# A nanobody against the helix-and-strand face of a bacterial translational machinery protein

The nanobody covered a surface where a target helix ran beside a strand, with small nonpolar side chains lying among charged ones. The target was a bacterial translational machinery protein, or possibly one domain of it.

Target sequence: MRTNVGLWIDHRKAIVVAVTEKGEEIKEIISEVEKQPRRSGDSPLKGTYESHQVPADDSLQRTFTGELNVYYDAVIAYIRDAESILIFGPGEAKEELKERLEKNNLGSRVVGIEIVDKMTNNQISAKTRQYFAKSR

Starting nanobody: QVQLQESGGGLVQPGGSLRLSCAASGSIFSNLLYGWYRQDPGKGRELVALIFPDGKTNYAGSVKGRFTISRDNAKNTVYLEMSSLKPEDTAVYYCNAIDFGPSEPVKFFWGQGTQVTVSS

Computed backbone of the complex, before any changes:
């Protein structure tokens, strides 16, 4: 069974659309950084300057970095059998995922990488279907 | 819910061997993705090895050829056989499980870690 994948990704979540002859399936994979939402803002450890009222904690930095690595590994595990992978997203996560796919010998399956802004699940699904309908 | 408990860490000399174990309880063992991650103080978690439900494996380049991940479904246990150990393998090793089941979002489970120290 052929599976083509389009995915929207940032550092907080990946929305994976798998398209087969039997239909379409959508899976959401959330980084563990997103599971700690009590703080305001999207990613308190990202390049946004902010006034840290408490000294930086190396344990928090290690947790954030480890959660991103685990998150990318989970995305790769979910899509590893896809024949073709389209990656899109607004920031650095799409390139980081592509680099990690290359380290897993899956780089040749990436058929495109595109900069896009925030998208709804319906928009992500439509982009995926349209892309793979055109690749013949 | 999955509960994971690591064991088998310790102090070993360079070139030595260790076997880590990860006992899993509380869920369907055979349907999960299992892995080993390691972490030095001041660093993020680094992937060591993955073992998929179908038995396929994946290894970090730094350990390939020296480490072997395996699973024993009868014992609900995942193993990491480590050989030709180097000082740079010193870390806390964490067992991890990922459930891609029908429920959303994807679920992550972690053990408490076991220390491996490679030092002369």
């Amino acid at each position: 069974m052929r599976t083509n994948v389009g995915l929207w990704i940032d550092h907080r979540k990946a929305i994976v659309v798998a398209v087969t002859e039997k239909g379409e399936e959508i899976k959401e994979i959330i980084s563990e950084v997103e599971k700690q939402p009590r703080r305001s803002g999207d990613s308190p450890l990202k390049g946004t300057y902010e006034s840290h009222q408490v000294p930086a904690d190396d344990s928090l930095q290690r947790t954030f970095t480890g959660e991103l690595n685990v998150y990318y590994d989970a995305v790769i595990a979910y899509i590893r059998d896809a024949e073709s992978i389209l990656i899109f997203g607004p920031g650095e996560a799409k390139e980081e995922l592509k680099e990690r796919l290359e380290k897993n010998n899956l780089g040749s399956r990436v058929v495109g990488i595109e900069i896009v802004d925030k998208m709804t699940n319906n928009q992500i699904s439509a982009k995926t279907r349209q892309y793979f309908a055109k690749s013949r | 819910q999955v509960q994971l408990q690591e064991s088998g860490g310790g102090l070993v000399q360079p070139g030595g061997s260790l076997r880590l174990s990860c006992a899993a309880s509380g869920s369907i063992f055979s349907n999960l993705l299992y892995g080993w991650y390691r972490q030095d103080p001041g660093k993020g978690r680094e992937l060591v090895a993955l073992i998929f439900p179908d038995g396929k494996t994946n290894y970090a380049g730094s350990v390939k050829g020296r480490f072997t991940i395996s699973r024993d479904n009868a014992k609900n246990t995942v193993y990491l056989e480590m050989s030709s150990l180097k000082p740079e393998d010193t870390a806390v090793y964490y067992c991890n499980a990922i459930d891609f089941g029908p429920s959303e979002p994807v679920k992550f489970f972690w053990g408490q870690g076991t220390q491996v120290t490679v030092s002369s």

Numbering runs sequentially along each chain and follows no antibody scheme. All structures and binding effects here were computed, and however plausible, none was measured.

In the starting model, the binder's CDR3 lay along the target strand at Lys27, Ile29 and Ile30, and reached the helix at Val70, Ala74 and Tyr78. CDR2 met the target's Ala77, Arg80 and Asn104, while the framework residues Tyr37 and Trp110 both rested on Val70. Each variant was made from the best design so far, called the parent.

## 1. Asn58Tyr

The binder's Asn58, in CDR2, hydrogen-bonded to the target's Asn104. With tyrosine there, the nanobody was predicted to bind more loosely, and the edit was dropped. Tyr58 kept the hydrogen bond and also packed against Asn104, so the contacts did not explain the loss.

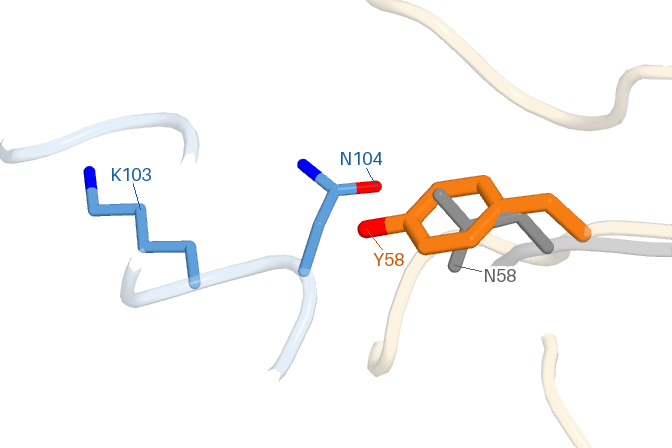
Asn58Tyr near the target's Lys103 and Asn104, with the old side chain gray, the new one orange and target residues blue. Each close-up shows one of several predicted models, with close polar atoms joined by dashes; a bond that most other predictions lack is treated as absent in the text.

## 2. Leu33Lys and Gly101Ile

Leu33 in CDR1 grazed the target's Ala77, and Gly101 in CDR3 made a backbone hydrogen bond to the target's Lys27. Relative to the parent, the pair weakened the predicted association and was not kept. Lys33 packed on Ala77 and Ile101 retained the backbone bond, but a second bond to Lys27 passed from the binder's Phe100 to its Glu104. The loop may have shifted, though neither edit could be blamed individually.

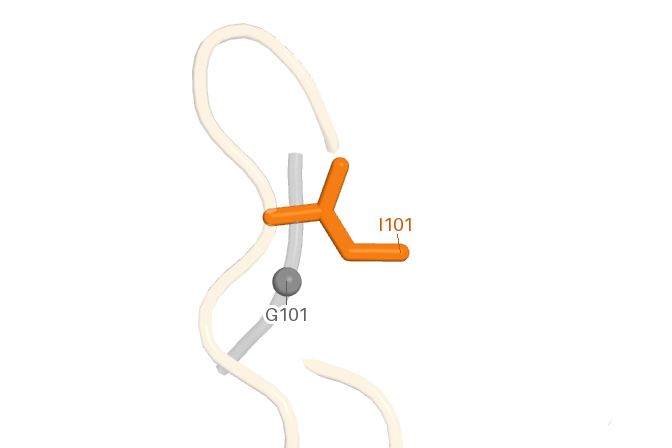
Gly101Ile, with no target residue close enough to be drawn.

## 3. Phe52Tyr

Phe52 in CDR2 lay against the target's Ala77 and Arg80. After Phe52Tyr, the predicted affinity was higher, and this variant became the parent. Tyrosine preserved both contacts, and the binder's nearby Asp54 gained a salt bridge to Arg80. The added hydroxyl perhaps suited this polar end of the helix and helped the charged pair settle together.

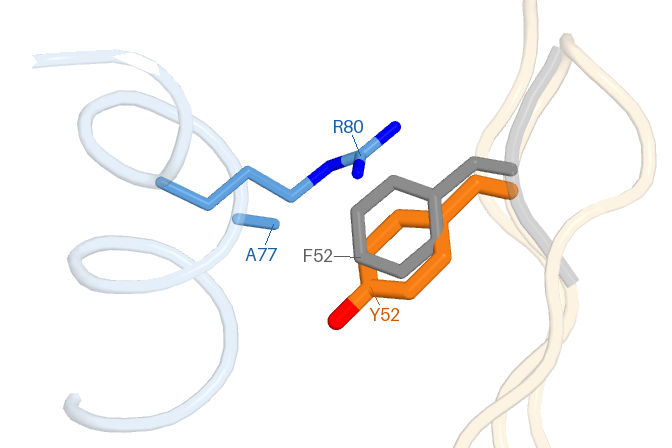
Phe52Tyr beside the target's Ala77 and Arg80.

## 4. Phe108Glu

Phe108 in CDR3 packed on the target's Glu32, Val70 and Ala74. The glutamate variant was predicted to bind far more loosely and was discarded. No reliable pose emerged, so its contacts could not be read. A carboxylate would probably be costly to bury against valine and alanine, particularly beside the negative Glu32.

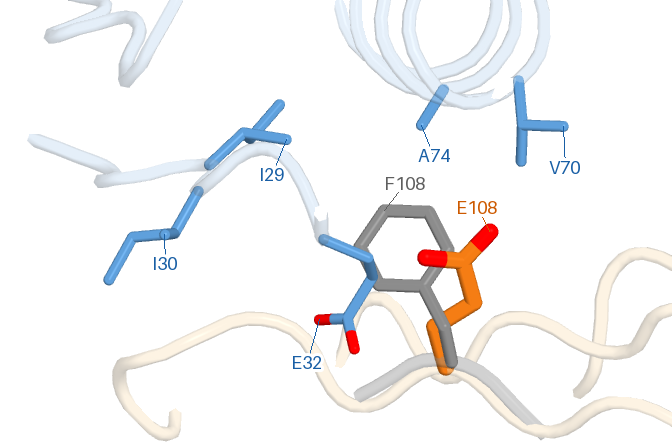
Phe108Glu, laid onto the parent's pose, with the target's Ile29, Ile30, Glu32, Val70 and Ala74.

## 5. Glu104Pro

The binder's Glu104, in CDR3, had no persistent contact with the target. Relative to the parent, proline left the predicted association about the same, and the parent was retained. Pro104 made no lasting contact either, which suggested that this side chain contributed little to the interface.

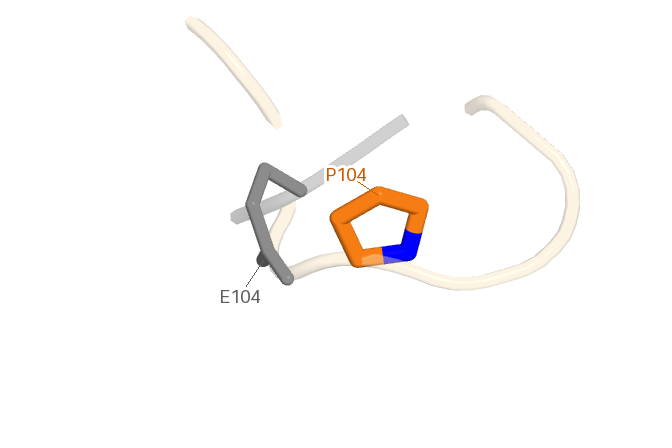
Glu104Pro, with no target residue near enough to be shown.

## 6. Phe100Arg

Phe100 in CDR3 rested on the target's Ala74, Ala77 and Tyr78, while its backbone bonded to Lys27. After Phe100Arg, the predicted affinity was much lower, and the edit was rejected.

Arg100 packed on Ala77 and hydrogen-bonded to its backbone, but lost the other contacts. New backbone bonds, from the binder's Gly42 to the target's Ser59 and from its Ser103 to Lys27, did not compensate. A flexible, charged side chain was probably a poor substitute for a ring on this largely nonpolar patch.

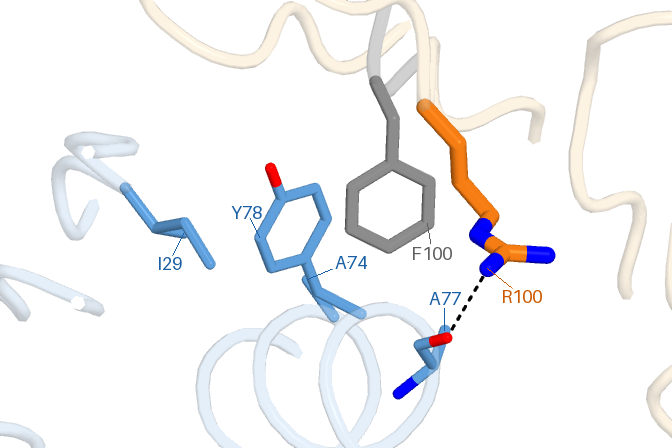
Phe100Arg among the target's Ile29, Ala74, Ala77 and Tyr78.

## 7. Phe100Asp

Here aspartate replaced the same Phe100, with its contacts to the target's Lys27, Ala74, Ala77 and Tyr78. This nanobody was predicted to bind far more loosely, so Phe100 stayed. The complex could not be modelled with confidence. Since both charges had fared badly, the site seemed to need nonpolar coverage.

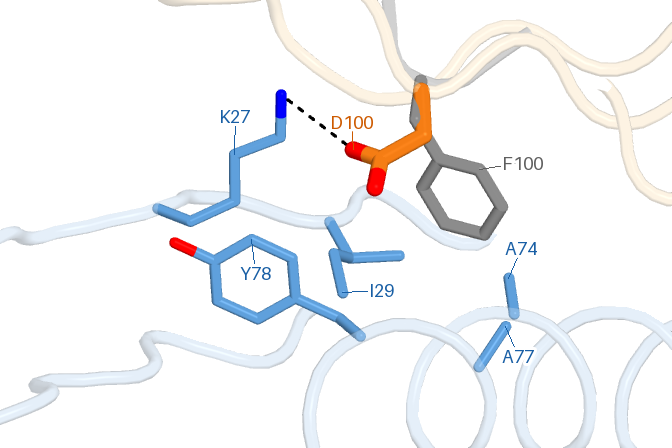
Phe100Asp with the target's Lys27, Ile29, Ala74, Ala77 and Tyr78.

## 8. Tyr52Arg and Asp54Pro

In CDR2, Tyr52 packed on the target's Ala77 and Arg80, and Asp54 formed the salt bridge to Arg80. Relative to the parent, these edits greatly weakened the predicted association, and both were dropped.

Arg52 kept the packing and paired with the target's Asp81, but brought its positive charge close to Arg80, while Pro54 made no stable contact. The binder's Asn58 moved from Asn104 to Arg80, its Leu47 met Asp73, and its Phe100 lost Ala77. Repulsion and the missing bridge to Arg80 may both have contributed.

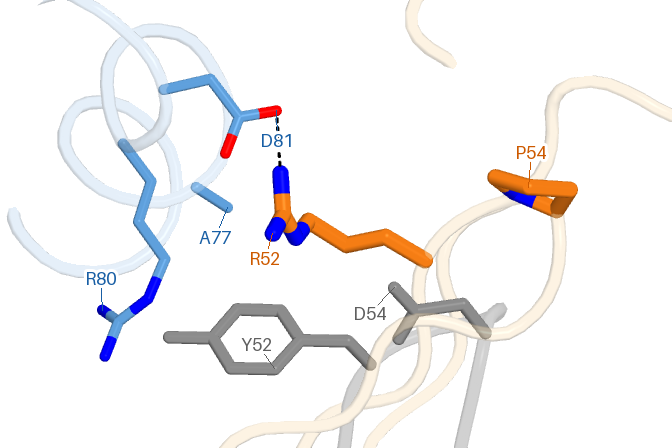
Tyr52Arg and Asp54Pro near the target's Ala77, Arg80 and Asp81.

## 9. Asp54Tyr and Pro105Asn

Asp54 paired with the target's Arg80, whereas Pro105 in CDR3 only brushed the target's Glu28 in this model. After the two edits, the predicted affinity was lower, and the parent stood. Tyr54 found no regular partner, and Asn105 touched Glu28 just as lightly. The lost salt bridge was the likelier cause, although the edits were not separated.

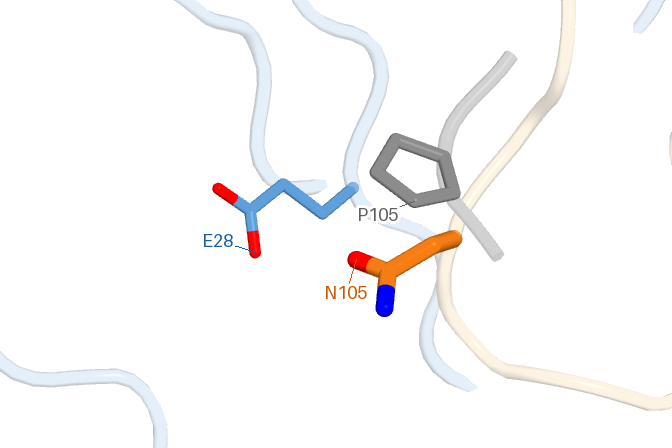
Pro105Asn beside the target's Glu28.

## 10. Asp54Gly and Gly101Glu

This variant changed both Asp54, the partner of the target's Arg80, and Gly101, whose backbone bonded to the target's Lys27. It was predicted to bind much more loosely and was set aside. Gly54 had no sustained contact, and Glu101 kept the backbone bond without gaining a salt bridge to the lysine. Every replacement of Asp54 had now accompanied a loss, consistent with a useful charge pair, but each had come with a second edit.

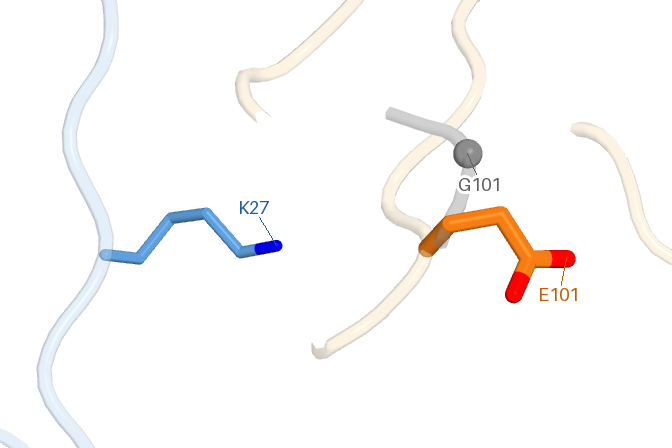
Gly101Glu beside the target's Lys27.

## 11. Phe100Ile and Phe108Gly

Both rings lay on the target helix, Phe100 on Ala74, Ala77 and Tyr78, and Phe108 on Val70, Ala74 and the neighbouring Glu32. Phe100 also bonded to Lys27 through its backbone. Relative to the parent, the double edit sharply weakened the predicted association and was not carried forward.

Gly108 made no consistent contact. The binder's Ile100, Gly101 and Val106 gathered around Tyr78, and its Pro102 took up a backbone bond to Lys27. CDR3 appeared to have rearranged, probably because too little nonpolar bulk remained to cover the helix.

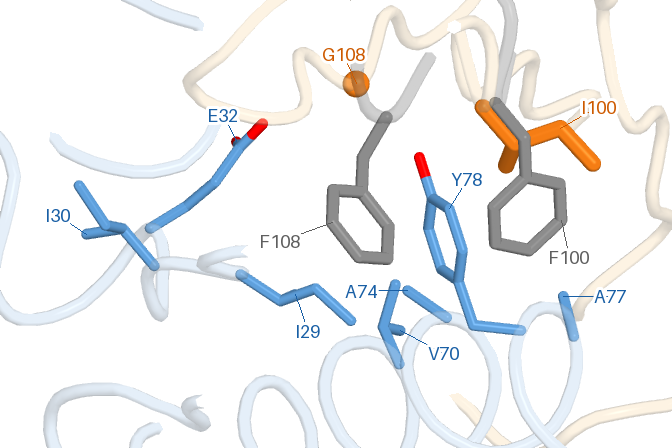
Phe100Ile and Phe108Gly with the target's Ile29, Glu32, Val70, Ala74, Ala77 and Tyr78.

## 12. Leu33Thr and Lys56Glu

Leu33 in CDR1 made glancing contact with the target's Ala77, as did Lys56 in CDR2 with the target's Arg80. After these edits, the predicted affinity was higher, and both entered the new parent.

Glu56 formed a second salt bridge to Arg80, while Thr33 had no steady contact. The gain came despite the binder's Asp54 now lying near the like-charged Asp81 of the target. Turning a positive neighbour of Arg80 into a negative partner was the plausible reason, though Lys56Glu was not tried alone.

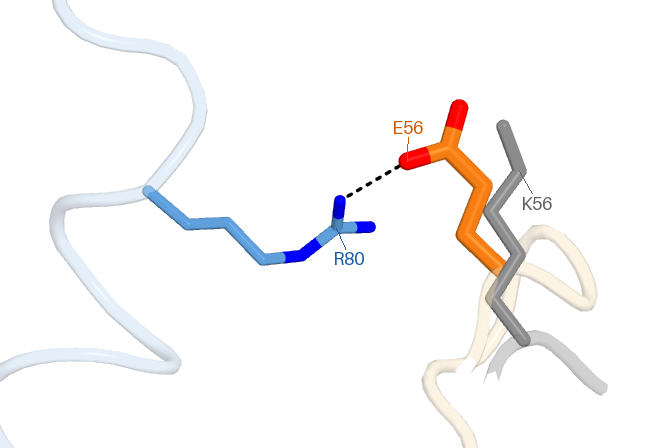
Lys56Glu beside the target's Arg80.

## 13. Tyr52Asp and Phe108Trp

In this parent, Tyr52 lay on the target's Ala77 and Arg80, and Phe108 on its Val70 and Ala74. The variant was predicted to bind far more loosely, and neither edit was kept. It yielded no trustworthy pose. Aspartate may have sacrificed ring packing and crowded an already acidic CDR2, or tryptophan may have been too bulky.

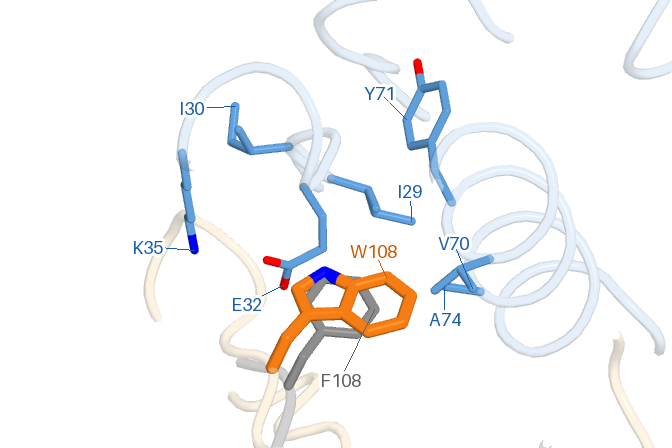
Phe108Trp among the target's Ile29, Glu32, Lys35, Val70, Tyr71 and Ala74.

## 14. Tyr52Asp and Phe108Val

Aspartate again replaced the Tyr52 ring on the target's Ala77 and Arg80, this time with valine replacing Phe108 over Val70 and Ala74. Relative to the parent, the pair greatly weakened the predicted association and was discarded. Its pose was likewise uncertain. Tyr52Asp was the shared suspect in these two variants, but tryptophan and valine could each have fitted poorly too.

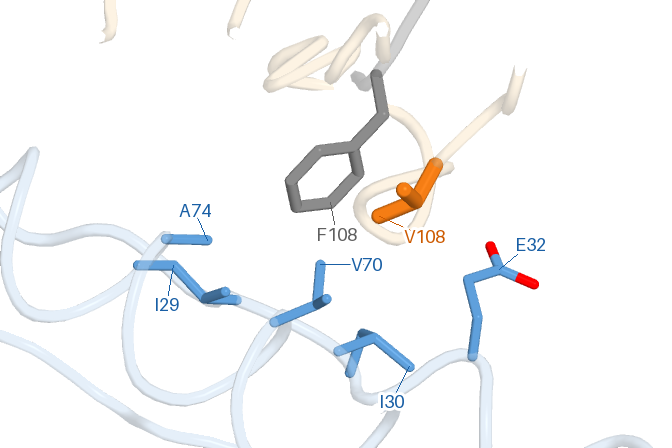
Phe108Val with the target's Ile29, Ile30, Glu32, Val70 and Ala74.

## 15. Pro105Val and Phe108Met

Within CDR3, Pro105 now packed on the target's Ile30, and Phe108 on its Val70 and Ala74. After these edits, the predicted affinity was higher, and both were kept.

Val105 packed on Glu28, and Met108 retained only Val70. The binder's Phe100 lost Ala74, but its Ser103 gained a backbone bond to Lys27, and its Glu104 traded packing on Glu28 for a bond between their backbones. Removing proline may have let the loop pair more closely with the strand, with flexible methionine accommodating the shift. Neither edit could be credited alone.

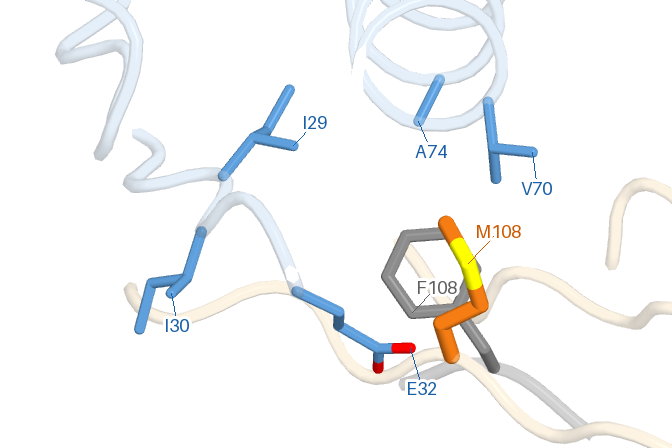
Phe108Met with the target's Ile29, Ile30, Glu32, Val70 and Ala74.

## The final design and what the target wanted

The best design was variant 15, which carried Leu33Thr, Phe52Tyr, Lys56Glu, Pro105Val and Phe108Met. It was predicted to bind far more tightly than the starting nanobody, with a confidently modelled interface.

Final nanobody: QVQLQESGGGLVQPGGSLRLSCAASGSIFSNLTYGWYRQDPGKGRELVALIYPDGETNYAGSVKGRFTISRDNAKNTVYLEMSSLKPEDTAVYYCNAIDFGPSEVVKMFWGQGTQVTVSS

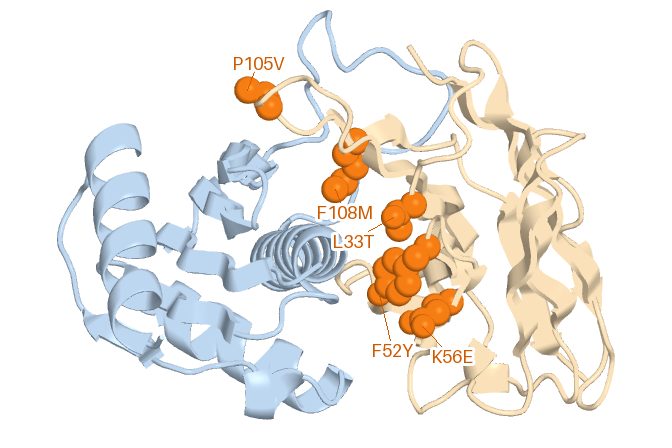
The final complex, with the target pale blue, the binder pale orange and the side chains that differ from the start as orange spheres.

The predictions favored nonpolar coverage of the target helix, with phenylalanine at binder position 100 over Ala77 and Tyr78, and phenylalanine or, alongside Val105, methionine at 108 over Val70. The binder's Tyr37, Ile98 and Trp110 also covered this helix but were never varied. Around the target's Arg80, the preferred arrangement was tyrosine at 52 with acidic side chains at 54 and 56. Along the strand, the favored CDR3 bonded to Lys27 and Glu28 through its backbone and kept Gly101, while position 104 tolerated proline in an earlier parent.

The clearest things to avoid were either charge at 100, glutamate at 108 and tyrosine in place of Asn58. Paired edits also argued, less directly, against a charge at 52, removing Asp54, enlarging Gly101 or shrinking both CDR3 rings at once.